Designing a nanobody against a helical face of a bacterial nucleotidyl transferase domain

A surface that mixes hydrocarbon with charge poses a double problem: a binder must cover the nonpolar side chains without stripping water from polar groups that it cannot pair. The site considered here, on a bacterial polymerase nucleotidyl transferase domain-containing protein, is such a surface, built from helices and adjoining loops.

The target sequence is: MATDSKGKSPHGYKDLPGDTQEIISALRQNLPRLKCDYHVGNIQVFGSFLRGGRESANDLDLLVEFVKTPSLLAFIALENHLSDLLGIKVDLVMKDALKPAIGERILKEAVSL

The starting nanobody is: EVQLQASGGGLVQPGGSLRLSCAASGIDLSSYVKSWYRQAPGKQREVVATIAVLGRKKYQDSVEGRFTISRDMAKNTVYLQMNSLKPEDTAVYFCNARESPTGGDEYWGQGTQVTVSS

Backbone model:
């Protein structure tokens, strides 16, 4: 099955709400800087914004994995940075902080960059 | 190869209106934080309006209620609608695209002159 995601990501997010697609595009573009400046390994989108965009959520839930565990100040700085970039309140969640059962459910729905 | 082309400036009387446009090539503005800055003679360049990726807008206090930043991402263009213009708004206006609020690539357009005078 052909994909129009240009074959560069796990797959087409064209079935997602338009503002969710904008978020994913902006995050992908910024990922190299996030890796460099904040030691980010991976970011995933999950939660009600993923499913329904702005109509379903006032906040954006992002799951983050770090190459190196950040200080609290660095974590808050990253969260604020993402909120300012995207123009929506970002609730940043560390993947390593999830309990296994909750983490499994989140990972089933999460969309990777 | 990246170009931001600002246009729409001119001479207008107090109380008048102008609409500035900034068209980009070489980058996709939808993924950037877009801003308008202005610089009056003898003054520092200052941010006037900003629009984030999802369209949240912020304004300098002196222009709030009179200026509106907007975007048309199909045209890769950001706009500044300026209403109720005052002599104090006289400046060269610049569009800006920034990859990240705290760093990263930053691109500036050429300035466009706005003059508010009787």
């Amino acid at each position: 099955m052909a994909t129009d995601s240009k074959g560069k990501s796990p797959h087409g997010y064209k079935d997602l709400p338009g503002d969710t697609q904008e978020i994913i595009s902006a995050l992908r573009q910024n990922l190299p800087r996030l890796k460099c400046d904040y030691h980010v390994g991976n970011i995933q989108v999950f939660g009600s914004f993923l499913r329904g965009g702005r109509e379903s959520a006032n906040d954006l839930d992002l799951l983050v994995e770090f190459v190196k565990t950040p200080s609290l100040l660095a974590f808050i700085a990253l969260e604020n940075h993402l909120s300012d970039l995207l123009g929506i309140k970002v609730d940043l969640v560390m993947k390593d902080a999830l309990k296994p059962a909750i983490g499994e459910r989140i990972l089933k729905e999460a969309v990777s960059l | 190869e990246v170009q931001l082309q600002a246009s729409g400036g001119g001479l207008v009387q107090p109380g008048g209106s102008l609409r500035l446009s900034c068209a980009a090539s070489g980058i996709d503005l939808s993924s950037y934080v877009k801003s308008w800055y202005r610089q009056a003679p003898g003054k520092q360049r200052e941010v006037v309006a900003t629009i984030a990726v999802l369209g949240r807008k912020k304004y300098q206090d002196s222009v709030e209620g009179r200026f509106t930043i907007s975007r048309d991402m199909a045209k890769n263009t950001v706009y500044l609608q300026m209403n109720s213009l005052k002599p104090e708004d006289t400046a060269v206006y610049f569009c800006n695209a920034r990859e990240s609020p705290t760093g990263g690539d930053e691109y500036w357009g050429q300035g466009t002159q706005v003059t508010v005078s009787s």

All structures and outcomes described here are computed predictions, and none has been measured. Residues are numbered sequentially along each chain, without an antibody numbering scheme.

In the starting model, the nanobody's first binding loop, CDR1, lies against the target's Ala26, Gln29 and Leu85. CDR2 forms backbone hydrogen bonds with the target's Leu85 and Leu86, and CDR3 reaches its Asn30, Arg33 and His81. Each step edits the best design so far, called the parent sequence, and is judged against it. Edits carry forward only when they improve on it.

The first step combines V53N and P101D. Val53 in CDR2 rests against the target's Glu22, Ala26, Leu85 and Leu86, and Pro101 in CDR3 against its Asp84 and Leu85. The variant underperforms in silico, and its placement on the target is uncertain. A polar amide may suit the largely nonpolar surroundings of position 53 poorly, though either edit could be responsible.

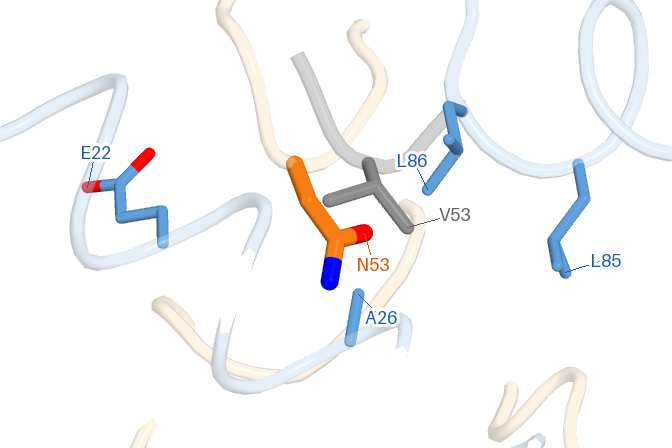
V53N beside the target's Glu22, Ala26, Leu85 and Leu86, with the old side chain gray, the new one orange and target residues blue. Here and below, any dashes link polar atoms that lie close in one sampled model; the text counts only contacts that most of the models share.

The second step makes S31A and A52M. Ser31 in CDR1 touches the target's Ala26 and has a backbone hydrogen bond to Gln29, while Ala52 in CDR2 only grazes the target from Asp84 to Gly87. This pair underperforms the parent sequence in silico, with no reliable binding geometry. Methionine may be too long to fit where the backbones approach each other.

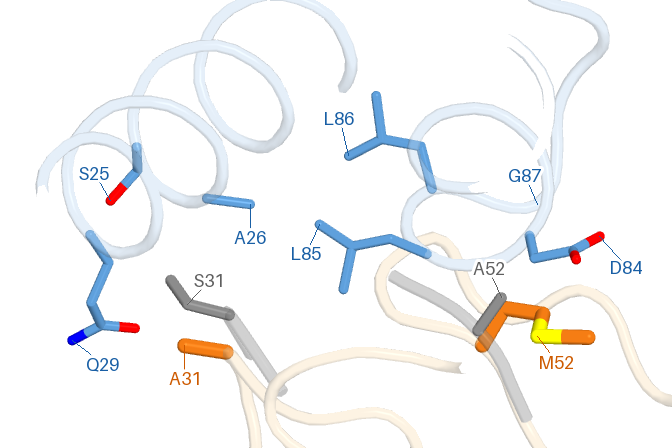
S31A and A52M with the target's Ala26, Gln29 and Asp84 through Gly87.

Next, A52H replaces the same lightly engaged alanine, and P101N removes the proline lying on the target's Asp84 and Leu85. In silico the result underperforms, and no trustworthy complex emerges. Crowding by the histidine ring and a loosening of CDR3 are both possible explanations.

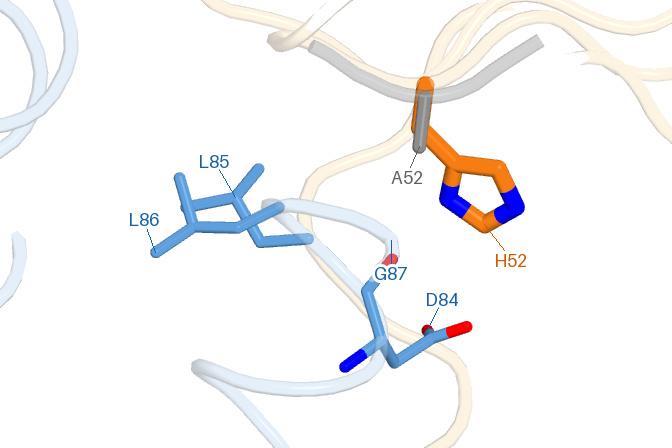
A52H next to the target's Asp84, Leu85, Leu86 and Gly87.

The fourth step pairs L54F with S100P. Leu54 in CDR2 sits among the target's Asp19, Ile23, Phe49 and Ile88, and Ser100 in CDR3 hydrogen-bonds to its His81. The variant underperforms in silico and cannot be placed with confidence. A flat ring may fit less well than leucine, or proline may constrain the CDR3 backbone unfavorably.

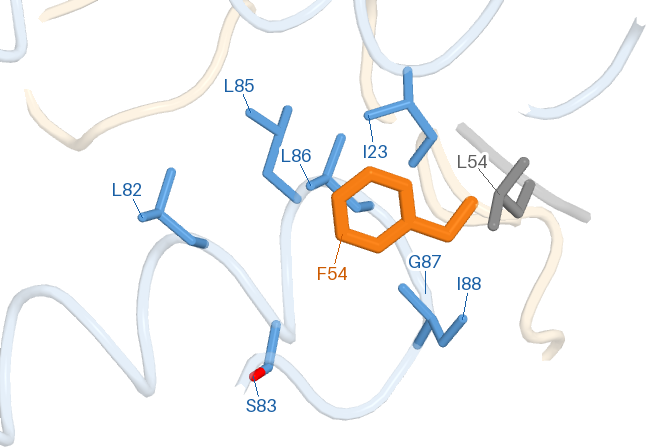
L54F, with the variant laid onto the earlier design's pose, near the target's Ile23, Leu86 and Ile88.

S31H and S100G then alter both serines, one beside the target's Ala26 and the other bonded to its His81. The design performs about level with the parent sequence in silico and is not kept. Its pose is uncertain, so contacts cannot explain the tie.

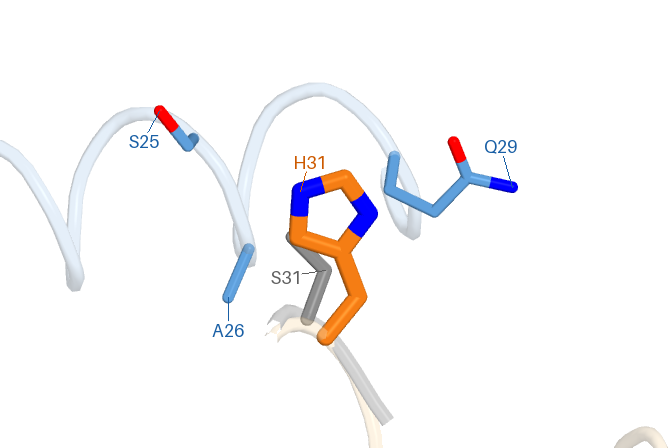
S31H beside the target's Ser25, Ala26 and Gln29.

The sixth step makes S100L alone, exchanging the serine that bonds to the target's His81 for a branched hydrocarbon. It outperforms in silico by a wide margin and becomes the parent sequence. Leu100 nestles among the target's Asn30, Leu34, Tyr38, His81, Leu82 and Leu85, with a backbone hydrogen bond to Asn30. Nearby contacts shift: the binder's Glu99 now hydrogen-bonds to the target's Gln29 instead of Asn30, Ser31 loses its bond to Gln29, and the binder's Thr102 meets the target's Asp37. The likely gain is burial of nonpolar surface in a pocket between helices that serine is too small to fill.

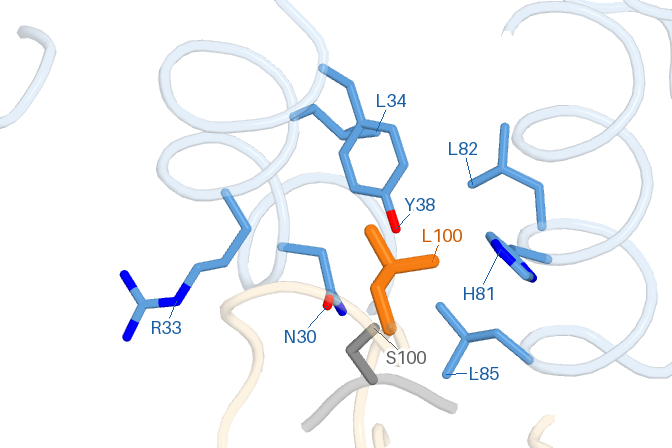
S100L among the target's Asn30, Leu34, Tyr38, His81, Leu82 and Leu85.

S31L and R56K follow. Ser31 now touches only the target's Ala26, while Arg56 in CDR2 lies on its Gly87 and hydrogen-bonds to the backbone of its Ser83. The pair outperforms in silico, and both edits are carried forward. Leu31 spreads across the target's Ser25, Ala26 and Gln29. Lys56 keeps the Gly87 contact without the hydrogen bond, and Leu100 slips away from the target's Tyr38. Broader coverage of the helix plausibly helps, but neither edit is isolated.

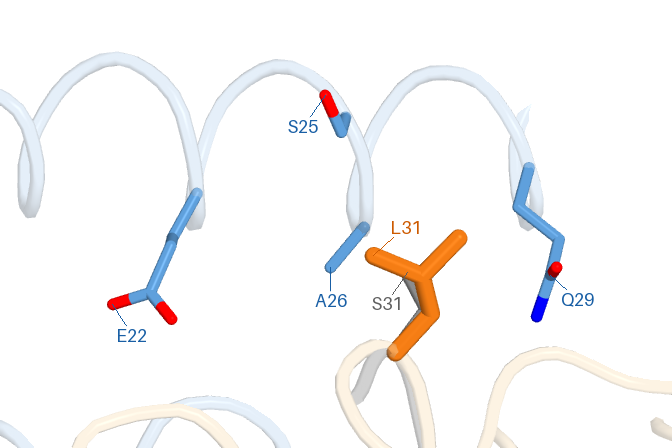
S31L alongside the target's Glu22, Ser25, Ala26 and Gln29.

The eighth step introduces Y32M and R98G. Tyr32 in CDR1 leans on the target's Gln29, and Arg98 in CDR3 scarcely reaches its Leu85. Here the design underperforms severely in silico. Both new residues make only glancing contact, Glu99 stops packing against Gln29, and Thr102 leaves the target's Asp37 and Tyr38. These wider losses suggest that one or both original residues help hold CDR3 in shape.

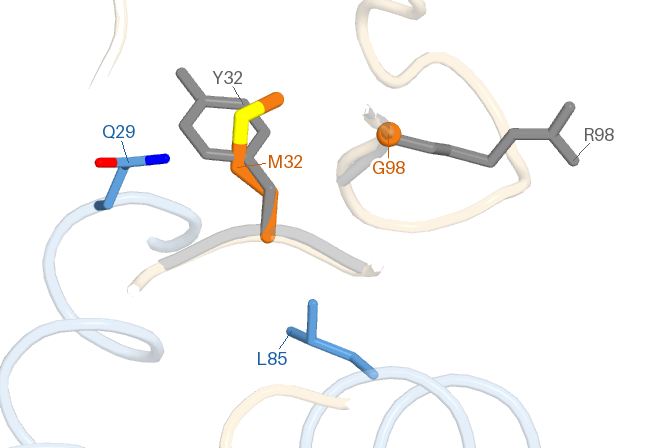
Y32M and R98G with the target's Gln29 and Leu85.

T102A trims the CDR3 threonine that touches the target's Asp37 and Tyr38. In silico the variant roughly matches the parent sequence, which stays in place. Alanine retains only the Tyr38 contact, so the contact with Asp37 appears to be worth little.

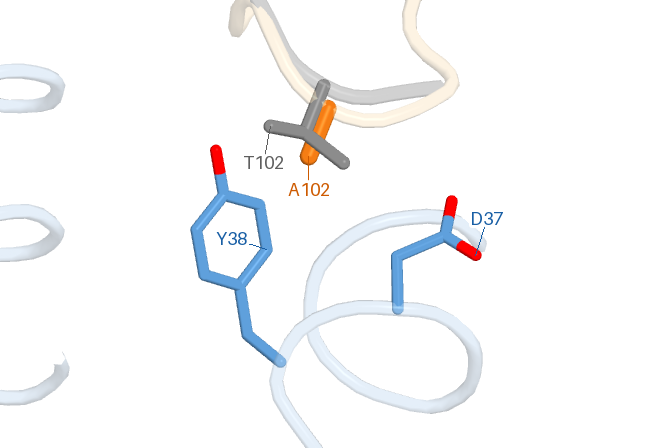
T102A beside the target's Asp37 and Tyr38.

The tenth step makes L31W and V53W. Leu31 covers the target's Ser25, Ala26 and Gln29, and Val53 contacts its Ala26, Leu85 and Leu86. The double edit underperforms heavily in silico, leaving no dependable pose. One possibility is that an indole at position 53 pushes CDR2 too far out to pair with the target backbone, although the other tryptophan may also interfere.

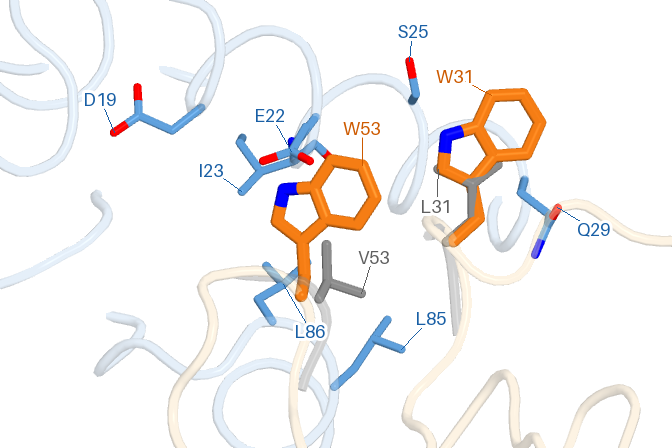
L31W and V53W, with the variant laid onto the earlier design's pose, near the target's Glu22, Ile23, Gln29, Leu85 and Leu86.

K56N puts a short, neutral amide in place of the lysine lying on the target's Gly87. The variant underperforms in silico. Asn56 keeps that contact and even adds a hydrogen bond to the Gly87 backbone, so the contacts do not explain the decline. An extra hydrogen bond need not be a gain, since both partners must give up bonds to water.

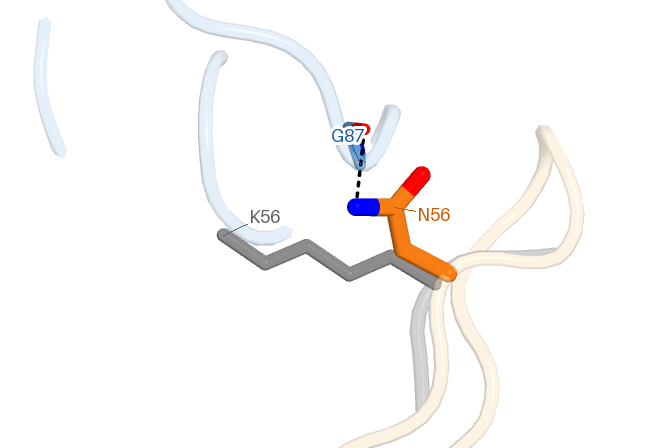
K56N next to the target's Gly87.

With L31I, the leucine over the target's Ser25, Ala26 and Gln29 gives way to its isomer. This design greatly underperforms the parent sequence in silico. Ile31 touches the same residues, but the binder's Tyr32 and Glu99 both lose their packing against Gln29. Branching closer to the backbone may disturb the way these neighbors settle.

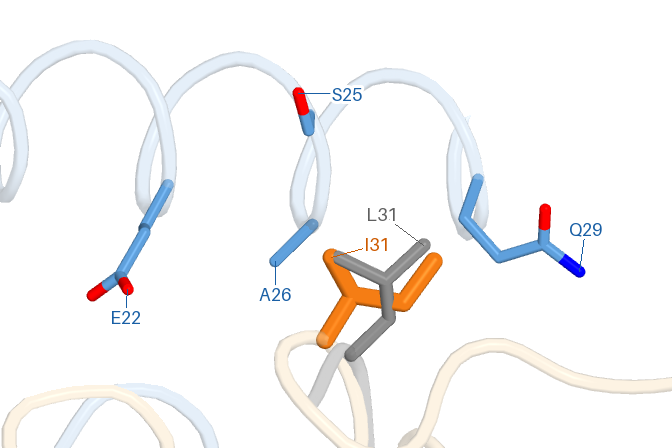
L31I with the target's Glu22, Ser25, Ala26 and Gln29.

The thirteenth step joins L31R, at the same helix contact, with K56H, at the contact with the target's Gly87. Together they underperform markedly in silico, and the model finds no convincing placement. A positive charge is added at one site and largely removed at the other, and this step alone cannot show which change matters.

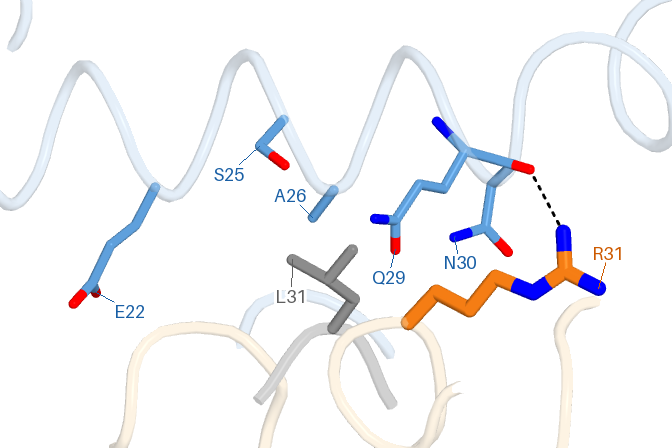
L31R near the target's Glu22, Ser25, Ala26, Gln29 and Asn30.

V33I and A52L enlarge Val33 in CDR1, which rests on the target's Leu85, and Ala52, which skims that leucine and its neighbors. In silico the variant underperforms by a large margin, with its binding geometry unresolved. There may be little spare room around Leu85.

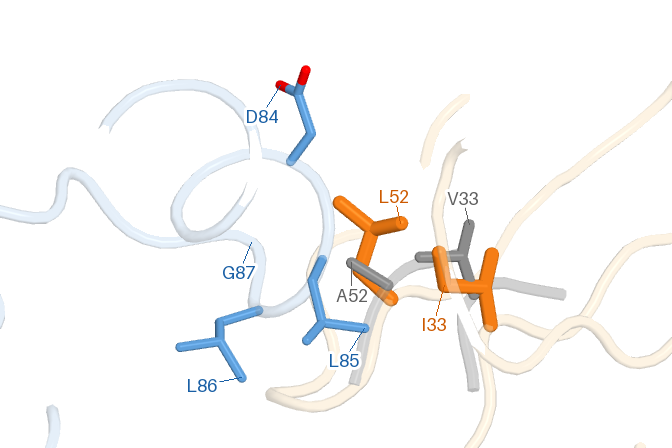
A52L and V33I beside the target's Asp84 through Gly87.

The fifteenth step pairs A52L, at that same light contact, with Y32L, which removes the aromatic ring from the target's Gln29. The design underperforms sharply in silico and lacks a reliable pose. Every variant with a larger residue at position 52 has lost ground, which suggests a size limit, although each also carries a second edit.

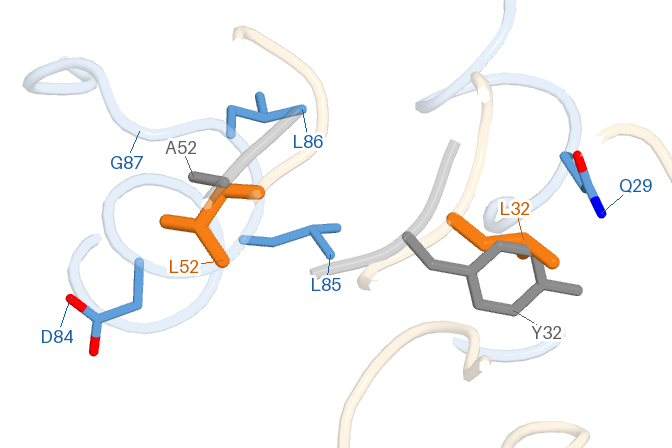
A52L and Y32L with the target's Gln29 and Asp84 through Gly87.

E99G and P101D next move a negative charge along CDR3. Glu99 touches the target's Gln29 and Asn30, hydrogen-bonds to Gln29 and forms a salt bridge with Arg33, while Pro101 now rests on the target's His81. The pair strongly outperforms in silico, and both edits enter the parent sequence. Gly99 makes little contact, but Asp101 takes over the Arg33 salt bridge, hydrogen-bonds to Tyr38 and lies against Tyr38 and His81. Leu100 regains the target's Tyr38 while releasing Leu85, and Thr102 loses its packing.

The carboxylate seems better placed at position 101, and glycine may give the loop freedom to deliver it. Neither edit earns sole credit. P101D also appears in the first step, with another partner and parent, a reminder that a losing pair does not condemn both its members.

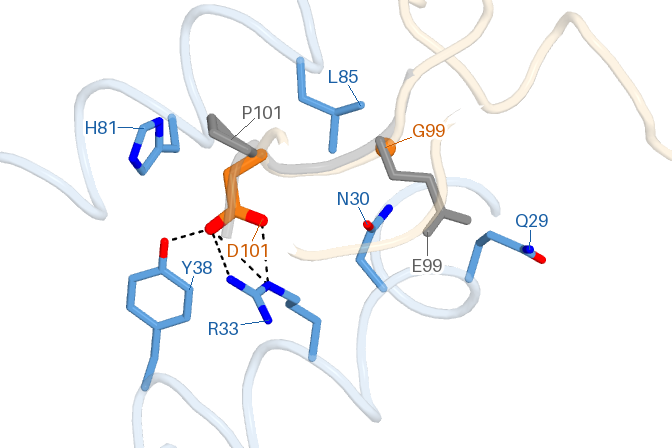
P101D and E99G among the target's Gln29, Asn30, Arg33, Tyr38 and His81.

L100G removes the side chain seated among the target's Asn30, Arg33, Leu34, Tyr38, His81 and Leu82. The variant underperforms steeply in silico. Gly100 keeps only the backbone hydrogen bond to Asn30, and packing is also lost between Asp101 and the target's Tyr38 and between Val53 and the target's Glu22. A new salt bridge from the binder's Asp105 to Arg33 does not compensate, supporting the inference that the pocket needs to be filled.

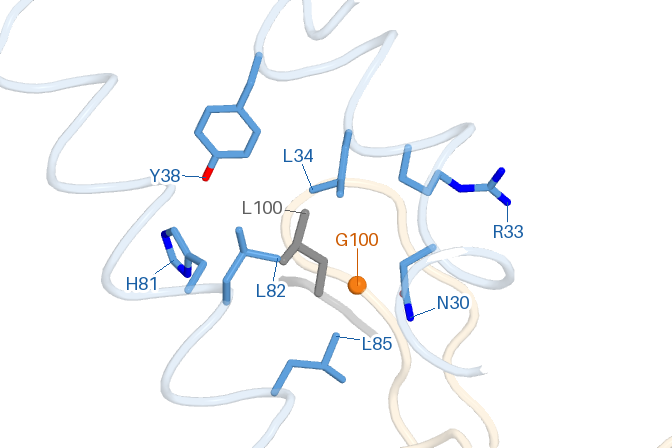
L100G amid the target's Asn30, Arg33, Leu34, Tyr38, His81 and Leu82.

The eighteenth step makes L31R by itself, where leucine covers the target's Ser25, Ala26 and Gln29. It runs about even with the parent sequence in silico, so leucine stays. Arg31 still touches Ser25 and Gln29, perhaps using its methylene chain much as leucine uses its hydrocarbon. This casts suspicion on K56H in the thirteenth step, though the parent sequence has changed since then.

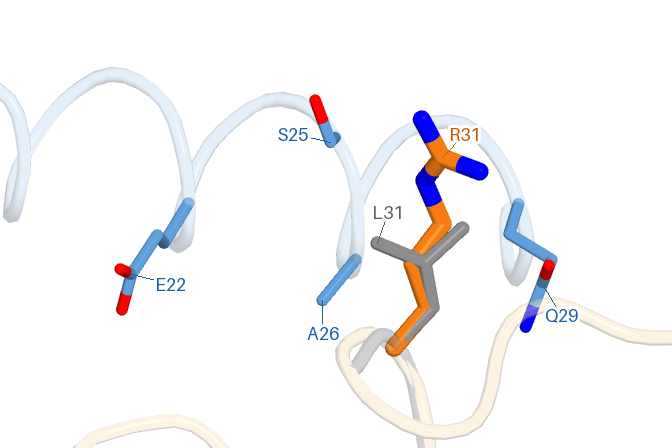
L31R alongside the target's Glu22, Ser25, Ala26 and Gln29.

L100Q and G104Y change the leucine in the pocket and a CDR3 glycine that just brushes the target's Arg33. In silico this design underperforms by a wide margin. Gln100 keeps the backbone bond to the target's Asn30, touches Leu34 and hydrogen-bonds to Asp37, while Tyr104 lies against Arg33. However, Asp101 loses its hold on the target's Tyr38, and the binder's Gly103 loses a backbone hydrogen bond to Arg33. Glutamine probably fills the pocket poorly, and tyrosine may also reshape the loop.

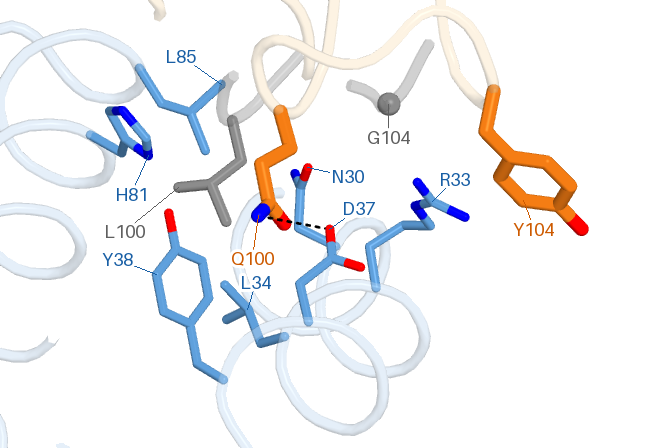
L100Q and G104Y with the target's Asn30, Arg33, Leu34, Asp37 and Tyr38.

The best design overall comes from the sixteenth step. It carries S31L, R56K, E99G, S100L and P101D, far outperforms the starting nanobody in silico, and has a confidently predicted interface.

Its sequence is: EVQLQASGGGLVQPGGSLRLSCAASGIDLSLYVKSWYRQAPGKQREVVATIAVLGKKKYQDSVEGRFTISRDMAKNTVYLQMNSLKPEDTAVYFCNARGLDTGGDEYWGQGTQVTVSS

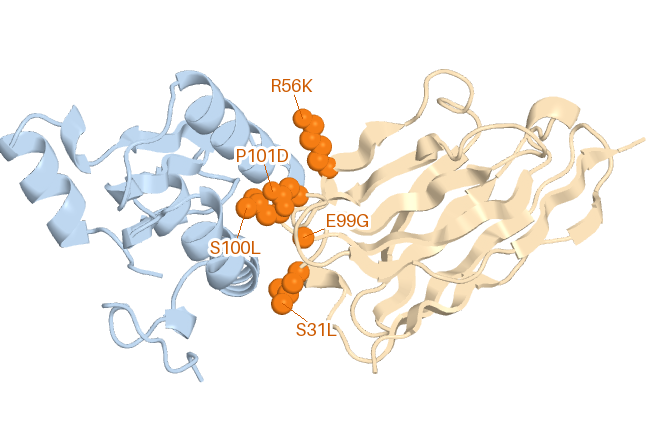
The whole final complex, with the target pale blue, the binder pale orange and the side chains that differ from the start as orange spheres.

Against this target, the predictions most clearly favor a nonpolar side chain, here leucine, at binder position 100, filling the pocket lined by the target's Leu34, Tyr38, His81 and Leu82. Beside it they favor the combination of Gly99 and Asp101, which presents a carboxylate to the target's Arg33 and Tyr38. At binder position 31, leucine or arginine can lie along the helix, whereas isoleucine is disfavored. Position 102 tolerates alanine.

The rest of the modelled interface uses the binder's Tyr32 on the target's Gln29 and its Val33 on the target's Leu85. In CDR2, the aliphatic Val53 and Leu54 cover nonpolar surface while their backbones pair with the target's Leu85 and Leu86. Lys56, preferred over asparagine, lies on the target's Gly87, and the binder's Lys58 forms a salt bridge with the target's Asp84.

The predictions argue against emptying the pocket at position 100. On the weaker evidence of paired edits, they also discourage polar amides at positions 53 and 100, added bulk at 52 through 54, and replacing Tyr32. Overall they favor close nonpolar fit with charge pairing at its rim, more than extra hydrogen bonds for their own sake.